Biochemist: How does a binder satisfy strands that need backbone hydrogen bonds while accommodating their mix of greasy and polar side chains? Our target is a family 16 glycosyl hydrolase from Micrococcaceae, possibly one domain of it.

The target sequence is: MRTSDRDPKYHPVLILWPNNNTSPNCAEIDYAEGTSDTSKIKFFLHYACSGSNFQTQRAQTIDTTQWHNYAVQWTPSGITGYIDGVPWFTDTDPAHQPTAGMHQTIQLDWFPDGTATKPSQMQVDWVRVYA

The starting 94-residue minibinder is: MNIRVRLEIEEDSDGNPVTKVRIEVDGVTVVHKTWIFKKINIRPEVVAEVPRIVVGDDGGLYLLELIVRVRIRVLPNGLPRVRVRVDIFIYRLN

Structural biologist: The structures and binding effects are all computed, not measured, and may be mistaken. Binder strand 1 pairs with target S120 to V124, and strand 6 with target Q104 to W110. Each step makes swaps in the parent, the best design so far. Swapped residues are the binder's, and the partners they touch are the target's.

Biochemist: V5 packs against target I106, and L75 against F111 and P112. Do V5->H and L75->W raise binding?

Structural biologist: They don't; they lower predicted binding, so the parent stays. H5 adds V124, but W75 only grazes F111, and binder N77 loses its hydrogen bond to P112. A polar ring may suit the greasy I106 neighborhood poorly, or tryptophan may be too bulky.

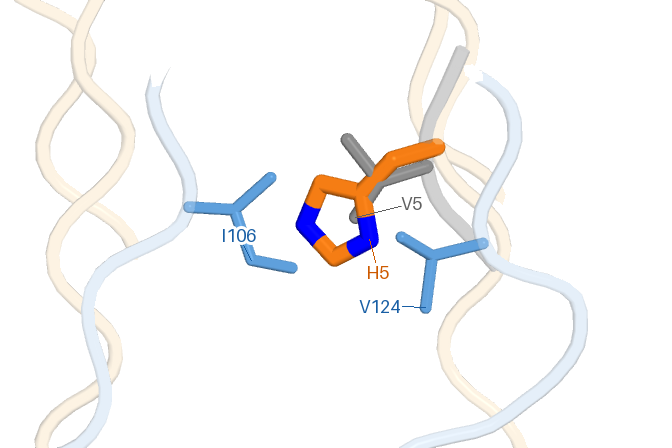
V5->H is shown near target I106 and V124, with the old side chain gray, the new one orange and target residues blue. These views use one predicted model apiece and draw its polar contacts as dashes; a bond that most other predictions lack is treated as absent in the text.

Biochemist: I3 skims target V124 to V127, E10 touches P119, D57 has no steady partner, and R81 salt-bridges D109 and touches F111. For I3->A, E10->F, D57->E and R81->Y, which way does binding change?

Structural biologist: Neither way, as modelled, so none is kept. A3 makes a backbone bond with W126, F10 retains P119, and E57 grazes R128. Y81 retains F111 and hydrogen-bonds to D109, perhaps compensating for the salt bridge.

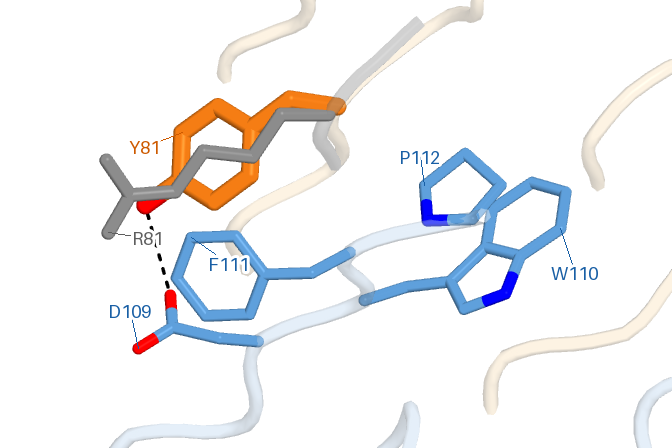
R81->Y is shown with target D109, W110, F111 and P112.

Biochemist: I3 makes only glancing contacts, as does P80 with target W110 and P112. In what direction, if any, would I3->L and P80->T move binding?

Structural biologist: Predicted binding stays put, as does the parent. L3 gains V127 packing and a backbone bond with W126, while T80 remains marginal. Losses elsewhere, including binder R81's salt bridge, may offset the gains.

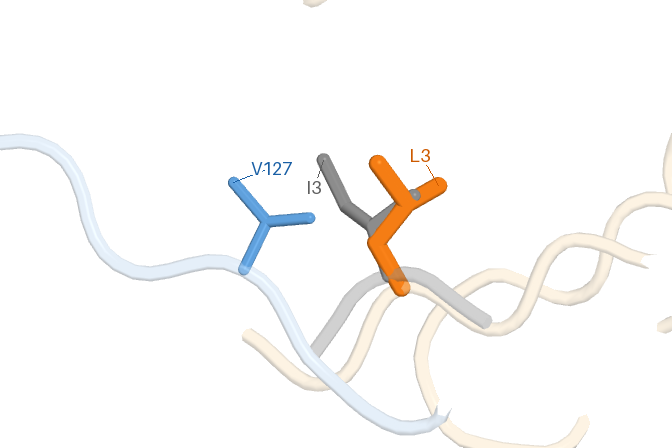
I3->L is shown beside target V127.

Biochemist: On strand 6, L79 rests against target P112 and D113, and F89 against H103. Do L79->R and F89->Y raise binding?

Structural biologist: They do in the prediction, giving a new parent. Y89 adds a hydrogen bond to H103 and binder P80 settles against P112, yet R79 has no steady partner, and binder N77's hydrogen bond and R81's salt bridge disappear. These contacts don't clearly explain the gain.

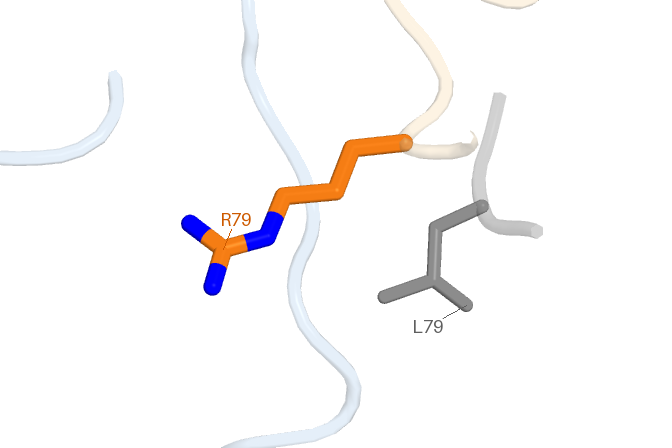
L79->R is shown with the old binder laid onto the new pose and no target residue close enough to draw.

Biochemist: R6 hydrogen-bonds to target Q121, and D87 to H103 and T105; E10 touches P119, and R81 touches D109 and F111. For R6->S, E10->V, R81->F and D87->H, which way does binding go?

Structural biologist: There is no appreciable computed change, so the parent stands. S6 nearly lets go, while V10 and F81 keep their partners. H87 still hydrogen-bonds to H103 and adds W17 packing, possibly balancing the losses.

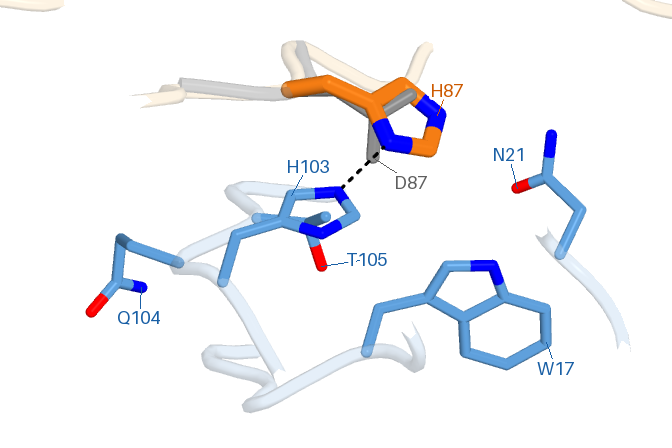
D87->H is shown among target W17, N21, H103, Q104 and T105.

Biochemist: E8 touches target Q121, I9 nestles among Y10, L108 and W110, D87 bonds to H103 and T105, and I88 meets Q104. Where would E8->D, I9->L, D87->S and I88->V move binding?

Structural biologist: Downward, by prediction, so they are dropped. D8 hydrogen-bonds to Q121 and V88 retains Q104, but L9 loses W110 and S87 loses both hydrogen bonds. Leucine's different branching or serine's short reach could be responsible.

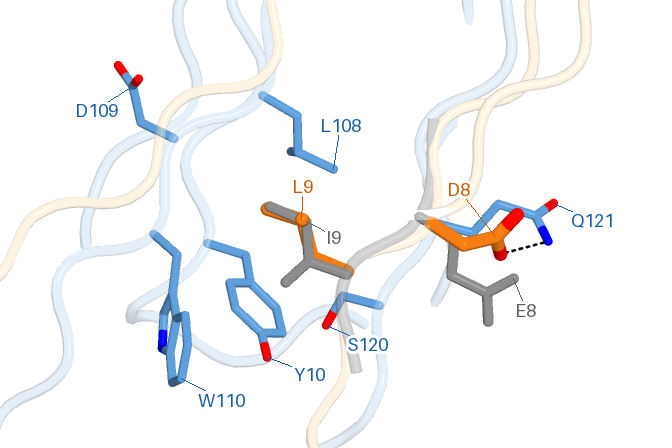
I9->L and E8->D are shown with target residues including Y10, L108, W110 and Q121.

Biochemist: E8 touches target Q121, P80 touches P112, V84 pairs with L108's backbone, and R85 lies against W17 and T105. Do E8->S, P80->L, V84->Y and R85->Y raise binding?

Structural biologist: They don't; predicted binding falls sharply, and the parent stays. S8 and Y84 keep their contacts, L80 loosens, and Y85 trades W17 for Q107. Binder L7 and I9 also lose contacts, suggesting that the added rings disturb the fit of both strands.

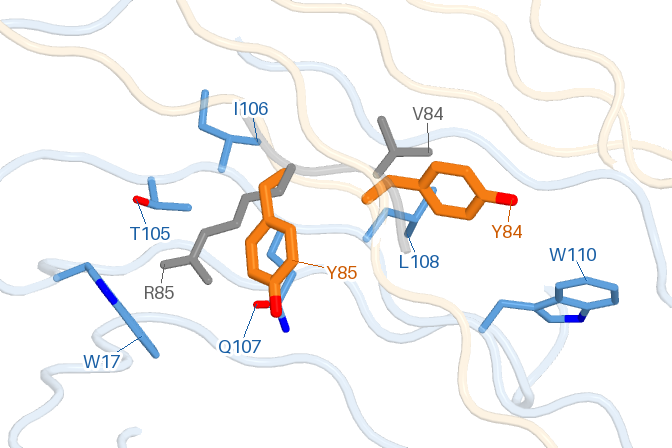
R85->Y and V84->Y are shown with target W17, T105 to L108, and W110.

Biochemist: L75 and R81 both touch target F111, and R81 also meets D109. For L75->Y with R81->L, what is the direction of any change?

Structural biologist: Essentially none is predicted, and neither is kept. Y75 only brushes F111, while L81 retains both partners. Position 81 apparently doesn't need a charge.

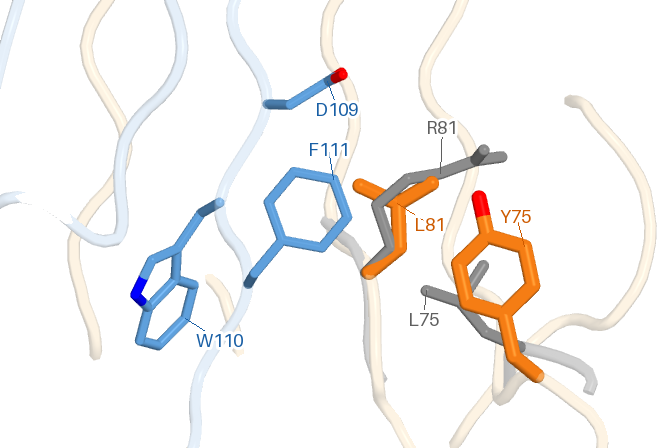
R81->L and L75->Y are shown with target D109, W110 and F111.

Biochemist: E8 meets target Q121, R85 meets W17 and T105, V86 pairs with I106, and Y89 bonds to H103. Which way, if any, would E8->I, R85->E, V86->I and Y89->S move binding?

Structural biologist: Downward in the model, so the parent remains. I8 and I86 hold their contacts, but E85 exchanges its partners for Q107, and S89 scarcely reaches H103. Losing packing against the target's W17 and H103 rings plausibly hurts.

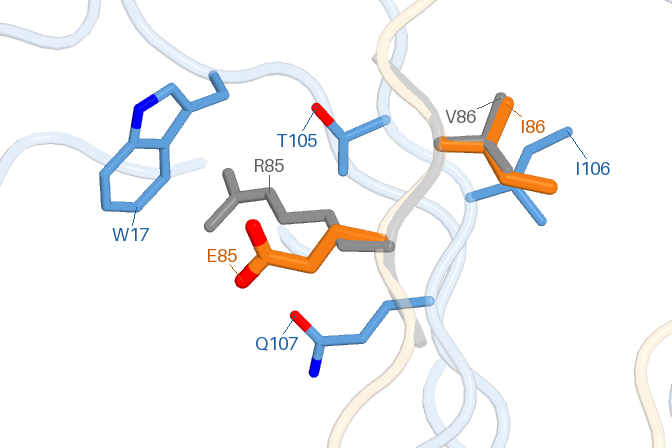
R85->E and V86->I are shown with target W17, T105, I106 and Q107.

Biochemist: L7 packs among target I106, Q107, L108 and M122. E8 touches Q121, E11 touches W110, and R83 bonds to Q107 and salt-bridges D109. Do L7->Q, E8->L, E11->G and R83->F raise binding?

Structural biologist: They don't; they lower modelled binding and are discarded. Q7 trades some packing for hydrogen bonds to the target backbone, L8 retains Q121, G11 loses W110, and F83 keeps only packing. Lost charge pairing, lost W110 contact or polarity in a greasy spot could each contribute.

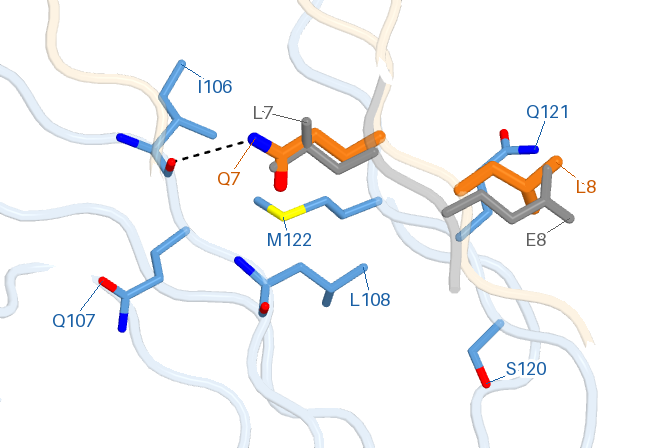
L7->Q and E8->L are shown with target I106 to L108 and S120 to M122.

Biochemist: Loop residue N2 touches target W126, and L7 occupies that same greasy spot. For N2->I with L7->V, which way does binding change?

Structural biologist: Predicted binding is about level, so the parent stands. I2 retains W126, and V7 keeps L108 packing and its backbone bond with M122. A smaller hydrophobe seems tolerable, though new contacts from binder N77 and R79 may compensate.

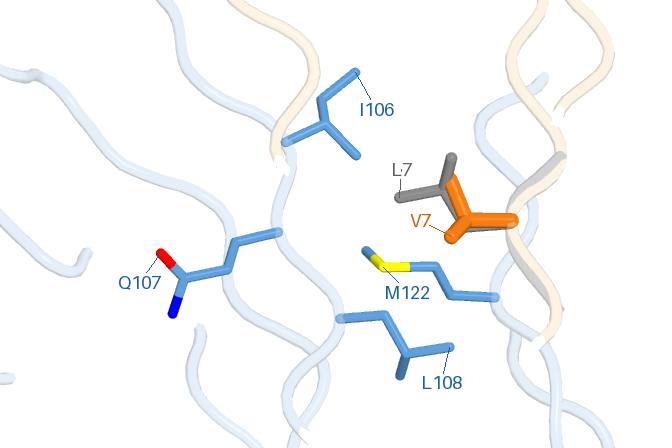
L7->V is shown with target I106, Q107, L108 and M122.

Biochemist: M1 grazes target V127, while I88 packs and pairs with Q104. In what direction would M1->A and I88->M move binding?

Structural biologist: Steeply downward, as computed, so both are dropped. A1 remains marginal, while M88 keeps Q104 and adds I106 and V127. Binder I9 loses its hydrogen bond to Y10. The longer methionine might strain the fit, but the contacts don't explain so large a fall.

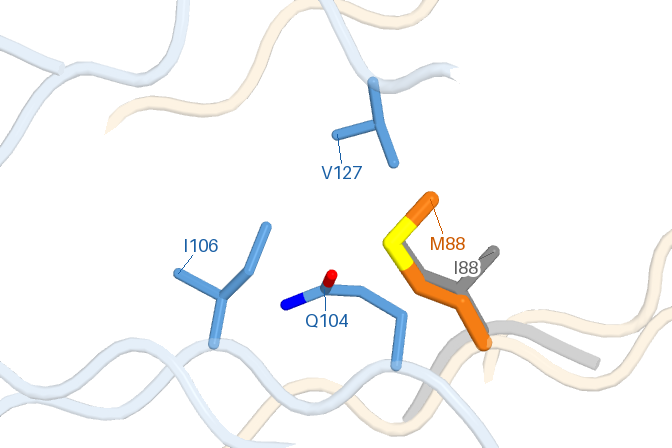
I88->M is shown with target Q104, I106 and V127.

Biochemist: V5 touches target I106; I9 touches Y10, L108 and W110; L75 meets F111; and P80 meets P112. Do V5->L, I9->L, L75->F and P80->M raise binding?

Structural biologist: They don't; expected binding falls, and the parent stays. L5 and M80 retain their partners, but F75 disengages and L9 again loses W110. That repetition suggests shape matters at position 9, although neither step isolates it.

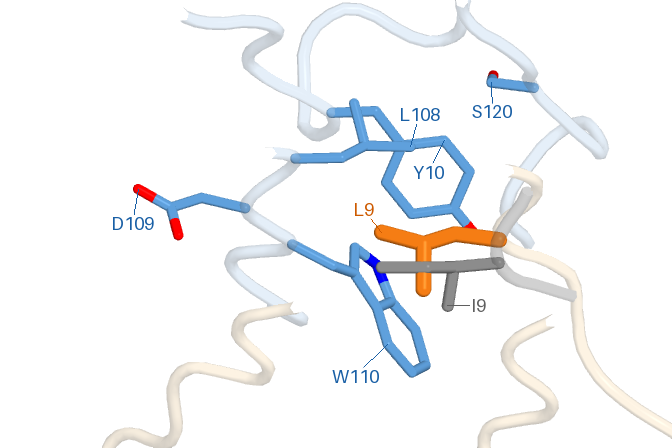
I9->L is shown with target Y10, L108, D109, W110 and S120.

Biochemist: K33 and A48 have no steady partners, P80 touches target P112, and Y89 bonds to H103. For K33->R, A48->E, P80->F and Y89->F, which way does binding go?

Structural biologist: Upward: predicted binding improves, making this the parent. R33 and E48 stay off the interface, and F80 makes only glancing contact. F89 packs against N19 and H103, so the hydroxyl seems dispensable. Binder R4 gains a salt bridge with D125, and R79 reaches P112 and G114. No single swap can take the credit.

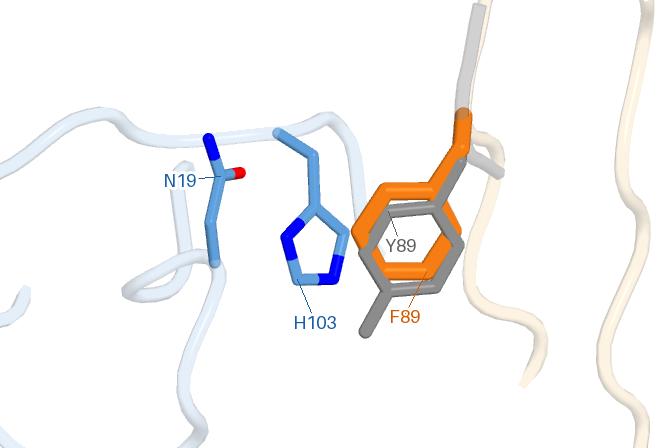
Y89->F is shown beside target N19 and H103.

Biochemist: R4 salt-bridges target D125, L7 pairs with M122, V84 pairs with L108, and D87 bonds to H103 and T105. Where would R4->K, L7->K, V84->P and D87->L move binding?

Structural biologist: Far downward in the prediction, so none survives. K4 moves to Q123, K7 pairs with S120, P84 touches W110, and L87 touches Q107. Proline lacks the amide hydrogen for strand pairing, and lysine brings charge among hydrophobes; either might make the strands slip.

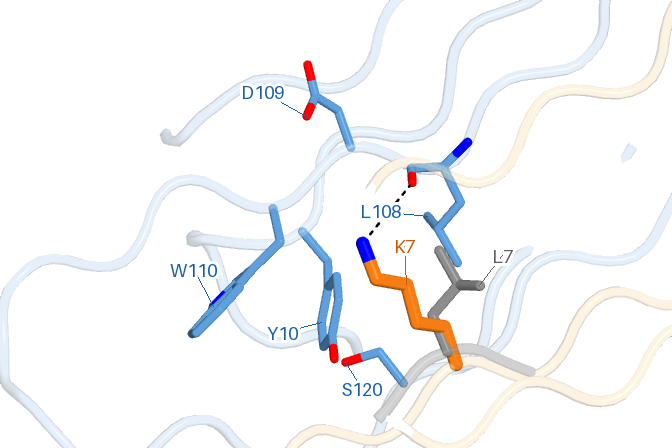
L7->K is shown near target Y10, L108, W110 and S120, with the old binder laid onto the new pose.

Biochemist: L7 sits by target L108 and M122, P17 touches W110, and N77 and F80 graze P112. Do L7->F, P17->I, N77->L and F80->N raise binding?

Structural biologist: They don't; modelled binding drops greatly, and the parent remains. The pose shifts, with F7 taking over binder V5's contacts with I106 and V124. I17 meets Y10, while L77 and N80 stay peripheral. Phenylalanine may be too large for leucine's place.

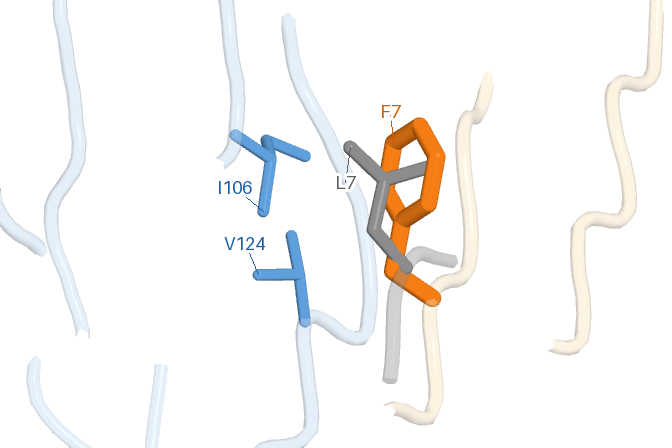
L7->F is shown near target I106 and V124, with the old binder laid onto the new pose.

Biochemist: E8 touches target Q121, and T29 on strand 3 has no steady partner. For E8->S with T29->V, what is the direction of any change?

Structural biologist: Upward: computed binding improves, and both are kept. S8 still touches Q121 and V29 stays off the interface, so their contacts offer no explanation.

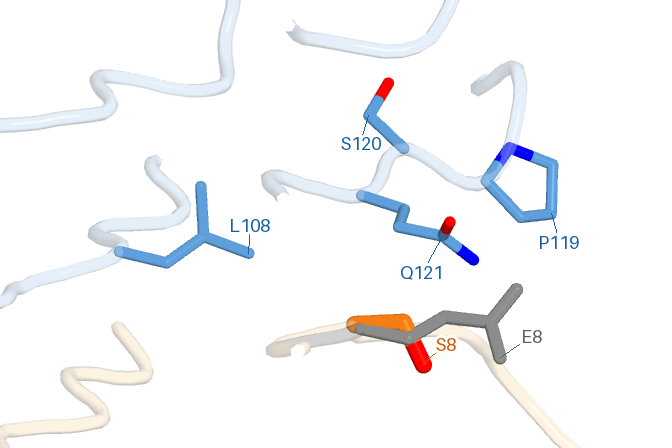
E8->S is shown with target L108, P119, S120 and Q121.

Biochemist: Which design is best overall?

Structural biologist: This latest parent, predicted to be far better than the start. It carries E8->S, T29->V, K33->R, A48->E, L79->R and P80->F, with position 89 back to phenylalanine.

Its sequence is: MNIRVRLSIEEDSDGNPVTKVRIEVDGVVVVHRTWIFKKINIRPEVVEEVPRIVVGDDGGLYLLELIVRVRIRVLPNGRFRVRVRVDIFIYRLN

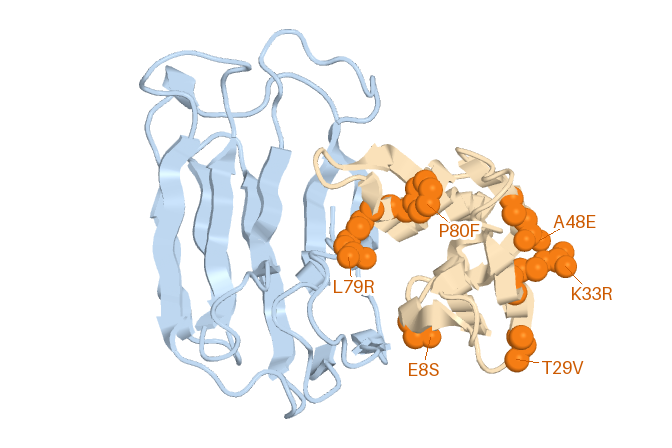
The final complex shows the target pale blue, the binder pale orange and side chains that differ from the start as orange spheres.

Biochemist: What does this target want from a binder?

Structural biologist: The predictions favor keeping strands 1 and 6 in register, though grouped swaps make individual preferences tentative. On strand 1, they favor aliphatic side chains: V5 against target I106, leucine or valine at 7 against L108, and isoleucine at 9 against Y10 and W110. On strand 6, they favor beta-branched V82, V84, V86 and I88 pairing with the target backbone. Alternating with those, R83 meets target D109, R85 covers W17, a hydrogen-bonding residue at 87 engages H103, and an aromatic ring at 89 packs against it too.

Binder positions 3, 10 and 81 look permissive. The predictions argue against charge or a large ring at 7, proline or tyrosine at 84, methionine at 88, and trimming 87 or 89 to serine.